Talking through a designed binder for a Trm112 family protein, one step at a time

Our target is a Trm112 family protein from Pirellulaceae, possibly just one domain of it. Nothing here has been tested at the bench: the structures and the verdicts on binding all come from a model.

Here is the target: MIDEKLLKWVRCPITGQNLHPADDSLLTALNEKISAGDLRDRSDQLVGESLQGGLVSENAEYLYPVRGGIPSLVADAAIELGD

And here is the starting design, a small helical protein: DEEELKEFLEELLEKAIARLDNLDISEEDKEEFKKKLRKLFDLFVKNKDVRAKPFVKYFAKAVKGKVDEKIAKKIIKEVANFFRSIEYILQQNQ

A model of the two together, with the target as the first chain:
């Protein structure tokens, strides 16, 4: 569950856009890729830990993981969503 | 405002401290790492123009050689993520 306070204080570190919580279908799809070893972040490192939540940029290009209520607000750890 | 932002960052710290409780290390090491994390956080947020990298290095020195190398690497990575994220939040809301 994403704390609403995150949405108030955090912006996309790449674009400066507001962020929104990832919906359950997106998290499920990403977690399937994670379990299959098929998801990499922008630094080309495998994402090995499942997502409990995520913050998505308004243009739906980037997702920032949230684990234990803590966002990863680092451009290198972003997950690219678009084609 | 500034007071509300400070409360938010304190909440993030409490969550980070709580994650240390989940580590497979001694209770003595957990308490030591929590205390050091709190001290470094207090210094970091008090000086708004600080950078995360030196603080992560200070924390890493306390962890290396005290616990299993795999666990140390995990702790250091999570602390790095925490301080870099805090750094960004502070920069965006000044």
């Amino acid at each position: 569950m994403i704390d609403e306070k995150l949405l108030k204080w955090v912006r996309c570190p790449i674009t400066g856009q507001n962020l929104h919580p990832a919906d359950d279908s997106l998290l499920t799809a990403l977690n399937e890729k994670i379990s299959a070893g098929d998801l990499r972040d922008r630094s080309d490192q495998l994402v090995g830990e499942s997502l409990q939540g995520g913050l998505v940029s308004e243009n739906a290009e980037y997702l920032y993981p949230v684990r234990g209520g803590i966002p990863s607000l680092v451009a290198d750890a972003a997950i690219e969503l678009g084609d | 405002d500034e007071e509300e932002l400070k409360e938010f960052l304190e909440e993030l710290l409490e969550k980070a401290i709580a994650r240390l409780d989940n580590l497979d290390i001694s209770e003595e090491d957990k308490e030591e790492f929590k205390k050091k994390l709190r001290k470094l956080f207090d210094l970091f947020v008090k000086n708004k123009d600080v950078r995360a990298k030196p603080f992560v290095k200070y924390f890493a020195k306390a962890v290396k050689g005290k616990v299993d190398e795999k666990i140390a690497k995990k702790i250091i990575k999570e602390v790095a993520n925490f301080f870099r994220s805090i750094e960004y939040i502070l920069q965006q809301n000044q």

Let's look at how it sits. Two of the binder's helices, the first and the fourth, do the work in the predicted complex. On helix 1, Leu5 and Phe8 lie against the target's Trp9, with Phe8 also reaching the target's Lys5 and Leu6. Glu4 pairs with the target's Lys8, Glu11 with its Lys5, and Arg19 with its Glu49. Lys15 rests on the target's Gly69 and Ile70. On helix 4, Ser85 and Tyr88 hydrogen-bond to the target's backbone, Ser85 at Pro71 and Leu73, Tyr88 at Arg11 and Cys12. Ile89 fills in against the target's Val10 and Leu73, and Arg84 lies on its Val74. So the site is a greasy surface with charges scattered around it. Each step mutates the working design, and a variant replaces it only if it is predicted to bind better.

The first step combines three mutations. With phenylalanine 8 to lysine, glutamate 11 to arginine and isoleucine 89 to leucine, the binder is expected to bind less tightly, so the working design stays. Phe8 covered the target's Lys5, Leu6 and Trp9; Lys8 keeps only Leu6 and gains a salt bridge to the target's Asp3. Arg11 gives up the salt bridge to the target's Lys5 and hardly meets Asp3. Leu89 keeps the contacts of Ile89. A likely reason is charge: two new positive side chains arrive beside a target lysine. The three mutations can't be separated, though.

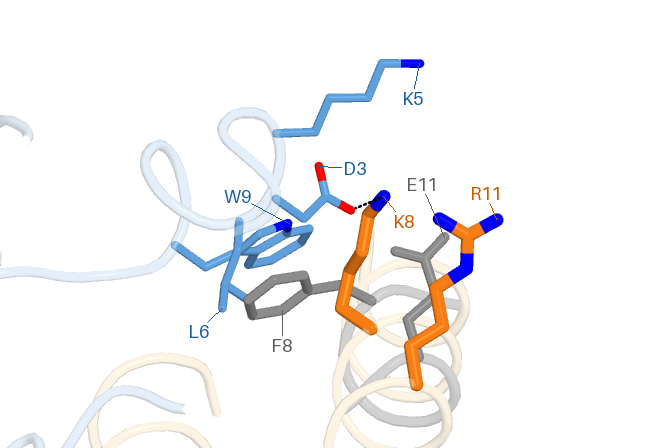
Close-up of phenylalanine 8 to lysine and glutamate 11 to arginine, with the old side chains in gray, the new ones in orange and the target's Asp3, Lys5, Leu6 and Trp9 in blue. These views use one predicted model apiece and draw its polar contacts as dashes; only those that persist from model to model count as bonds in the text.

The next step pairs two mutations. Variant leucine 12 to serine with serine 85 to asparagine, scored against the target: a large predicted loss in affinity, and the working design stays. Leu12 had only light contact with the target's Leu6, Gly69, Ile70 and Pro71, while Ser85 held its hydrogen bonds to the backbone of Pro71 and Leu73. The model can't place either replacement with confidence, so there are no new contacts to read. Perhaps a polar serine suits the greasy neighborhood of position 12 poorly, but we can't say how much each mutation costs.

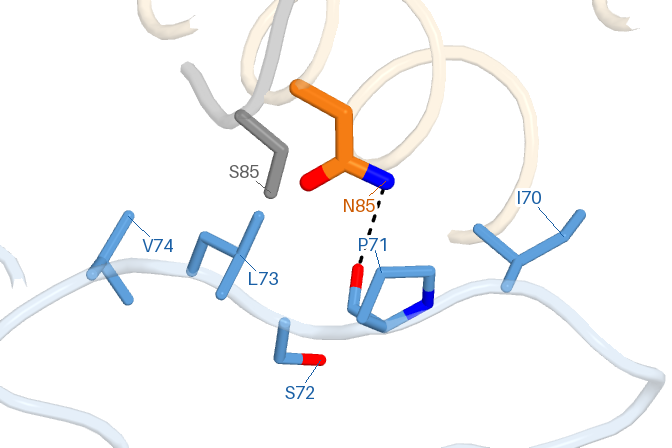
Close-up of serine 85 to asparagine, with the target's Ile70, Pro71, Ser72, Leu73 and Val74.

Now three mutations at once. Versus the working design, the variant with aspartate 1 to serine, phenylalanine 8 to valine and tyrosine 88 to phenylalanine is probably the stronger binder, and all three are carried forward. Ser1, like Asp1, only grazes the target's Trp9. Val8 keeps the target's Leu6 and Trp9 but drops its Lys5. Phe88 loses the hydrogen bonds to the backbone of Arg11 and Cys12 and the contact with Leu73, keeping the target's Arg11 and Pro13. Nearby, Leu12 now settles on the target's Leu6. On paper more contacts are lost than won, so the contacts don't explain the gain, and no single mutation can claim it.

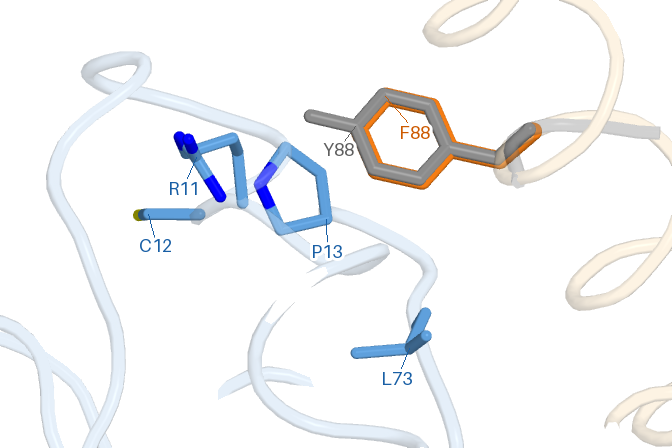
Close-up of tyrosine 88 to phenylalanine, with the target's Arg11, Cys12, Pro13 and Leu73.

Next, a single mutation on helix 4. Here's the takeaway for asparagine 81 to tyrosine: binding is predicted to improve, and Tyr81 joins the working design. Asn81 had a hydrogen bond to the target's Ser72. Tyr81 gives that up and lies against the target's Val74 and Ala77 instead. Elsewhere, Arg19 reaches the target's Ile70 and Lys77 picks up a hydrogen bond to its Gln45. The likely reason is size: a large aromatic ring can cover nonpolar surface that asparagine leaves bare.

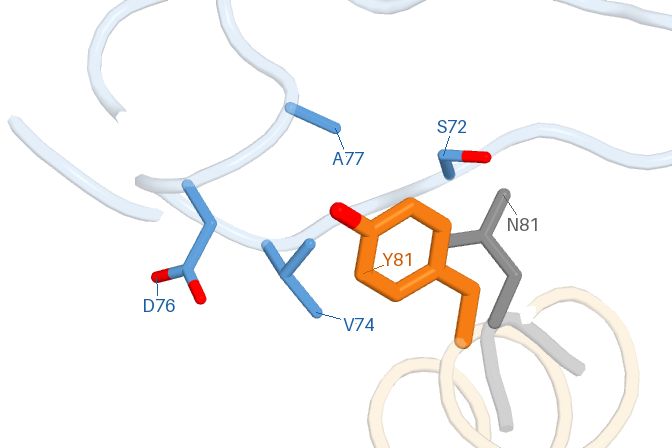
Close-up of asparagine 81 to tyrosine, with the target's Ser72, Val74, Asp76 and Ala77.

We return to helix 1 with two mutations. For serine 1 to isoleucine plus leucine 12 to tryptophan, predicted affinity against the working design is lower, so neither is kept. Ile1 finds no lasting contact. Trp12 holds the target's Leu6 and adds its Pro71 and Leu73, and Glu2 now touches Trp9. But the binder's Val8 comes away from Trp9, and Arg19 from Ile70. Perhaps the bulk of tryptophan disturbs its neighbors, though the change at position 1 may share the blame.

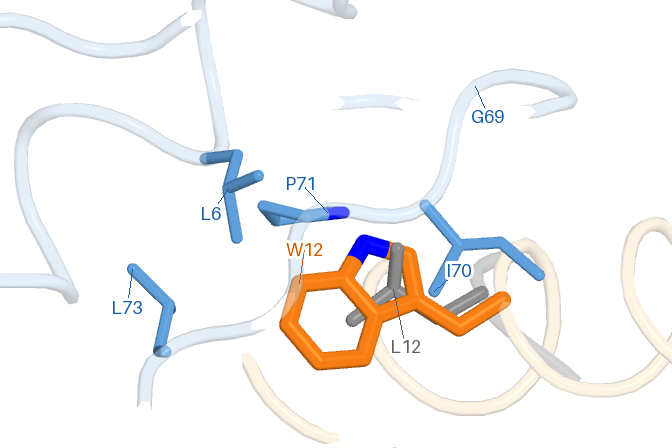
Close-up of leucine 12 to tryptophan, with the target's Leu6, Gly69, Ile70, Pro71 and Leu73.

The next step has three mutations. With leucine 5 to alanine, glutamate 7 to histidine and arginine 84 to phenylalanine, the binder is expected to bind much less tightly, and the working design stands. Ala5 still touches the target's Trp9, with a smaller side chain. His7 barely meets the target's Lys5, where Glu7 met nothing steadily. Arg84 was paired with the target's Asp76 and resting on its Val74; Phe84 loses the first and nearly all of the second. A neutral ring can't replace that salt bridge, which may be part of the cost, but the three changes stay tangled.

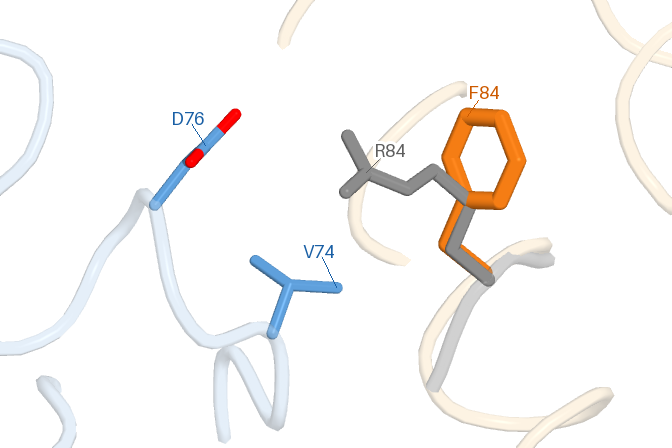
Close-up of arginine 84 to phenylalanine, with the target's Val74 and Asp76.

Three more mutations come together here. Variant serine 1 to asparagine, leucine 5 to valine and lysine 15 to tyrosine, scored against the target: again a large predicted loss in affinity, and none is kept. At the mutated positions the contacts look much the same: Asn1 grazes the target's Trp9, Val5 rests on it, and Tyr15 stays on Gly69 and Ile70 as Lys15 did. The losses are at Val8, which leaves Trp9, and Arg19, which leaves Ile70. Those seem too modest to explain so large a drop, and we can't tell which mutation drives it.

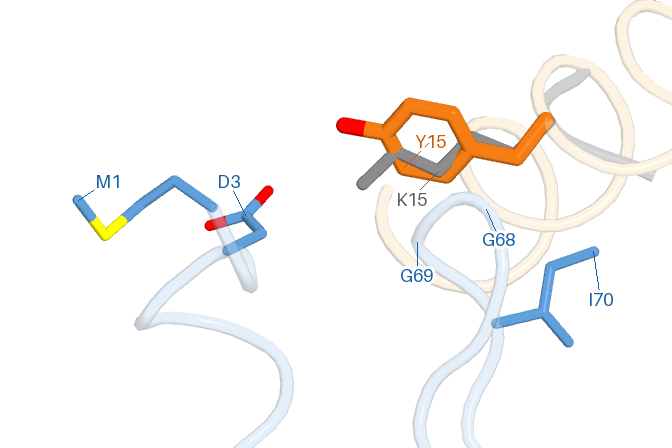
Close-up of lysine 15 to tyrosine, with the target's Met1, Asp3, Gly68, Gly69 and Ile70.

Now one mutation by itself. Versus the working design, the valine 8 to tyrosine variant is probably the weaker binder, and by a wide margin, so Val8 stays. Tyr8 touches the same target residues as Val8, Leu6 and Trp9. The changes are next door: Glu11 loses its salt bridge to the target's Lys5, and Leu12 loses its hold on Leu6. The larger side chain probably crowds this stretch of helix 1.

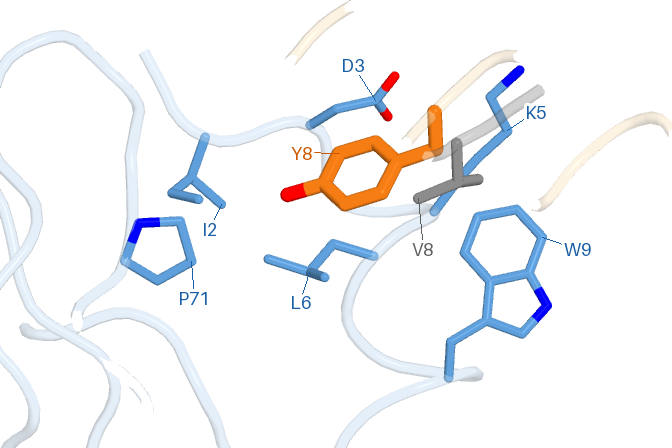
Close-up of valine 8 to tyrosine, with the target's Ile2, Asp3, Lys5, Leu6, Trp9 and Pro71.

Another single mutation, further along helix 1. Here's the takeaway for arginine 19 to aspartate: binding is predicted to deteriorate, and Arg19 remains. Arg19 pairs with the target's Glu49 and lies on its Arg67 and Ile70. Asp19 has no such pairing and only brushes Arg67, Gly68 and Ile70. Charge is the natural explanation, since a negative side chain can't form a salt bridge with a glutamate.

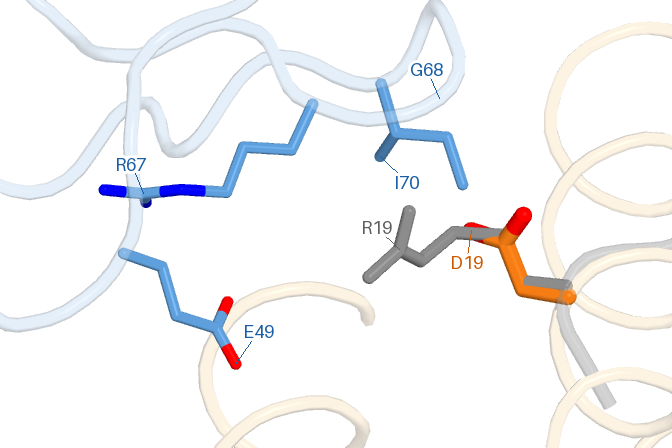
Close-up of arginine 19 to aspartate, with the target's Glu49, Arg67, Gly68 and Ile70.

This step changes both helices. For alanine 16 to leucine plus glutamine 92 to leucine, predicted affinity against the working design is higher, and both mutations are carried forward. Ala16 barely reached the target's Ile70; Leu16 rests firmly on it. Gln92 just grazed the target's Arg11; Leu92 covers Arg11 and Val10. Val8 loses Trp9 and Arg19 loses Ile70, yet the prediction still favors the pair. Added nonpolar surface is the likely reason, with the credit shared between them.

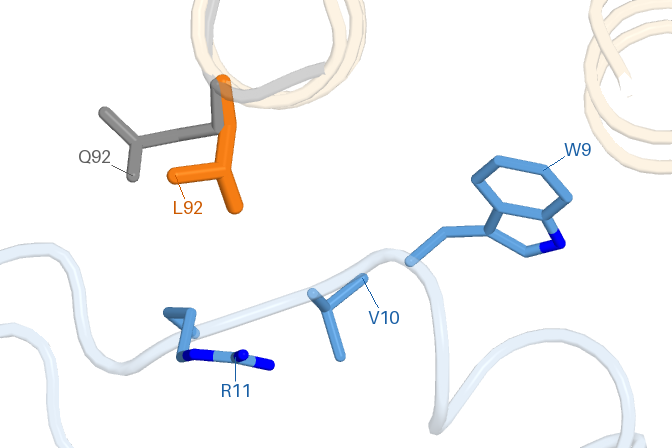
Close-up of glutamine 92 to leucine, with the target's Trp9, Val10 and Arg11.

We come back to position 5, this time alone. With leucine 5 to arginine, the binder is expected to bind less tightly, so Leu5 stays. Both side chains lie on the target's Trp9, so the contacts don't separate them. The difference may be charge: arginine brings a positive charge to a spot where leucine offers a purely nonpolar one.

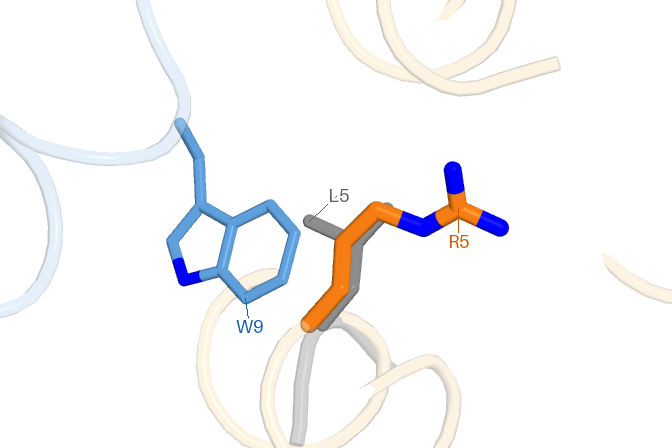
Close-up of leucine 5 to arginine, with the target's Trp9.

Next, two mutations near the end of the chain. Variant serine 85 to threonine with glutamine 94 to asparagine, scored against the target: no real change in predicted affinity, and the working design is kept. Thr85 holds Ser85's hydrogen bond to the backbone of Leu73 and adds one at Pro71. Residue 94 has no steady target contact either way. Threonine keeps the hydroxyl, which probably explains why so little shifts.

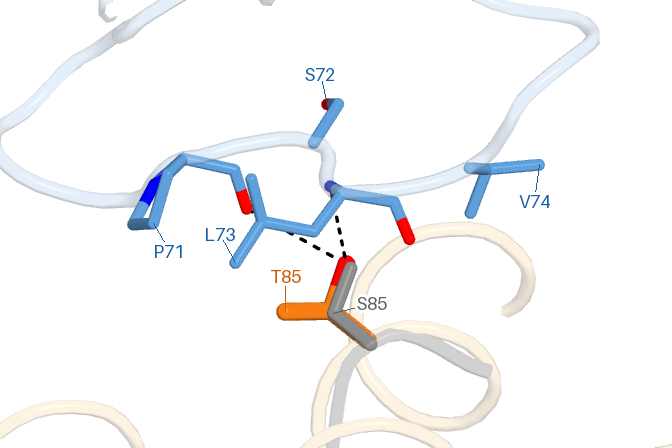
Close-up of serine 85 to threonine, with the target's Pro71, Ser72, Leu73 and Val74.

The following step takes one of those mutations alone. Versus the working design, the serine 85 to threonine variant is probably an equally good binder, and Ser85 is kept. The contacts match the previous step, including the extra hydrogen bond to the backbone of Pro71. That bond brings no predicted benefit, perhaps because the essential feature, a small side chain with a hydroxyl, was already there.

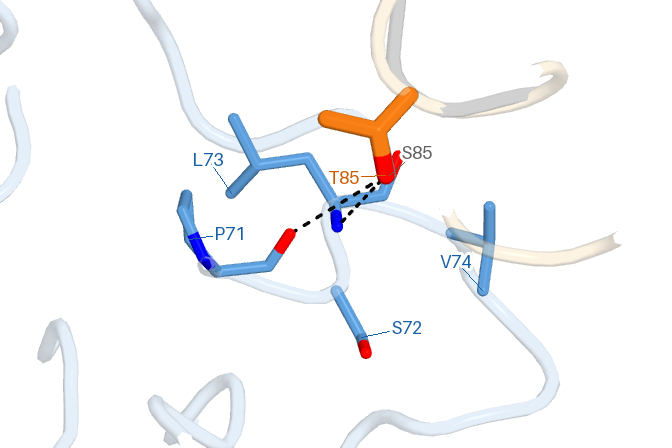
Close-up of serine 85 to threonine on its own, with the target's Pro71, Ser72, Leu73 and Val74.

Now the very first residue. Here's the takeaway for serine 1 to tryptophan: binding is predicted to deteriorate, and Ser1 stays. Ser1 only grazes the target's Trp9, while Trp1 lies squarely on it. That looks like a gain, so the contacts don't explain the result.

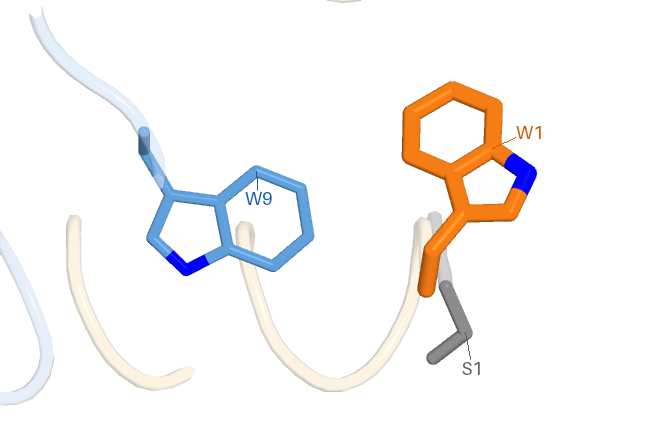
Close-up of serine 1 to tryptophan, with the target's Trp9.

Another single mutation on helix 1. For lysine 6 to methionine, predicted affinity against the working design is similar, and Lys6 is kept. Neither side chain has a steady contact with the target, so a neutral result is unsurprising.

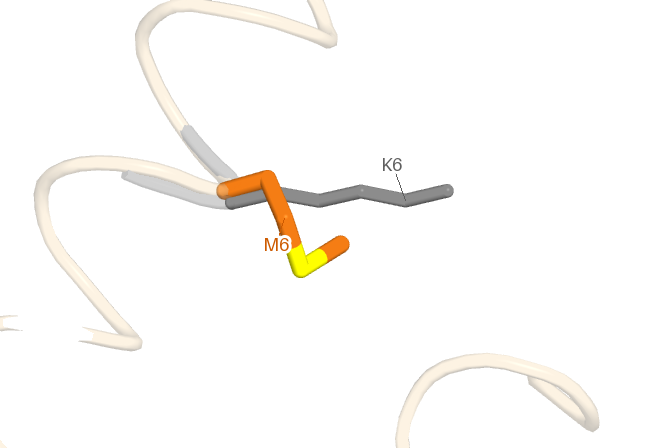
Close-up of lysine 6 to methionine, with no target residue close enough to be drawn.

One mutation on helix 4 now. With alanine 80 to serine, the binder is expected to bind just as tightly, and Ala80 stays. Again, neither residue steadily touches the target, and the change in size is small.

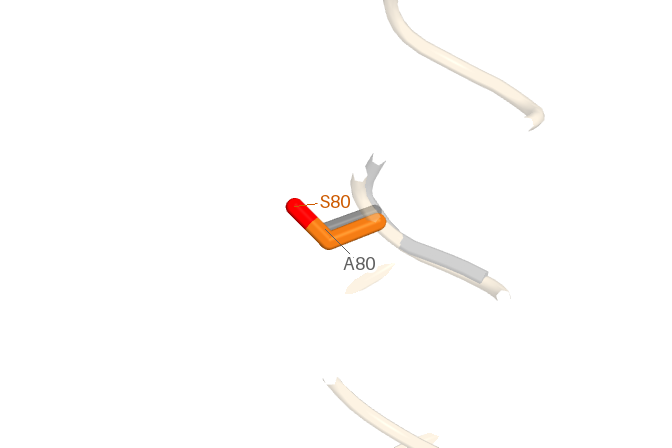
Close-up of alanine 80 to serine, with no target residue close enough to be drawn.

That was the last step. The best design is the one that took on Leu16 and Leu92, on top of Ser1, Val8, Phe88 and Tyr81, and it is predicted to bind far better than the starting design: SEEELKEVLEELLEKLIARLDNLDISEEDKEEFKKKLRKLFDLFVKNKDVRAKPFVKYFAKAVKGKVDEKIAKKIIKEVAYFFRSIEFILQLNQ

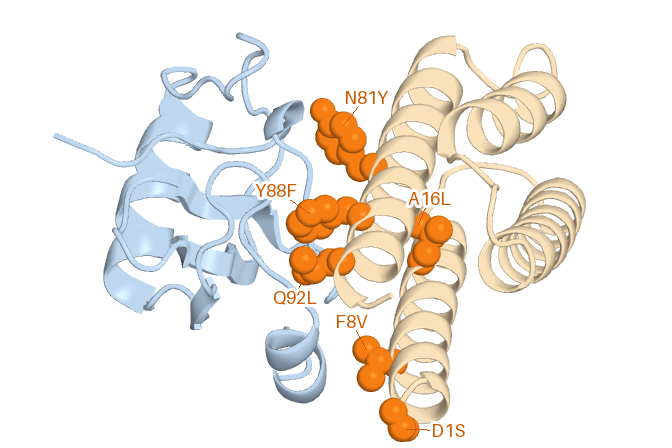
The whole final complex, with the target in pale blue, the binder in pale orange and the side chains that differ from the start as orange spheres.

So what does this target want from a binder? The predictions favor nonpolar side chains of the right size along helix 1. Position 5 wants leucine against the target's Trp9: arginine alone is predicted to cost affinity, and alanine and valine both appear in losing combinations. Position 8 favors valine, with tyrosine alone predicted to be much worse. Position 12 seems to want leucine, since serine and tryptophan each turn up in weaker variants, though never by themselves. Leucines at 16 and 92 look helpful as a pair, over the target's Ile70 and its Val10 and Arg11.

On helix 4, tyrosine at 81 is the clearest single gain, covering the target's Val74 and Ala77. Phenylalanine at 88 came in with a winning group, so its own share is unknown. Position 85 wants a small hydroxyl side chain, serine or threonine, near the backbone of Leu73.

Charges should match their partners. Arginine at 19 faces the target's Glu49, and reversing it is predicted to hurt. Arginine at 84 faces Asp76, and glutamates at 4 and 11 face Lys8 and Lys5; keeping these is sensible, though none was tested alone.

Finally, avoid bulk where the fit is already close, as at position 8, and don't assume that more contact means better binding: tryptophan at position 1 touches more of the target and is still predicted to bind less well.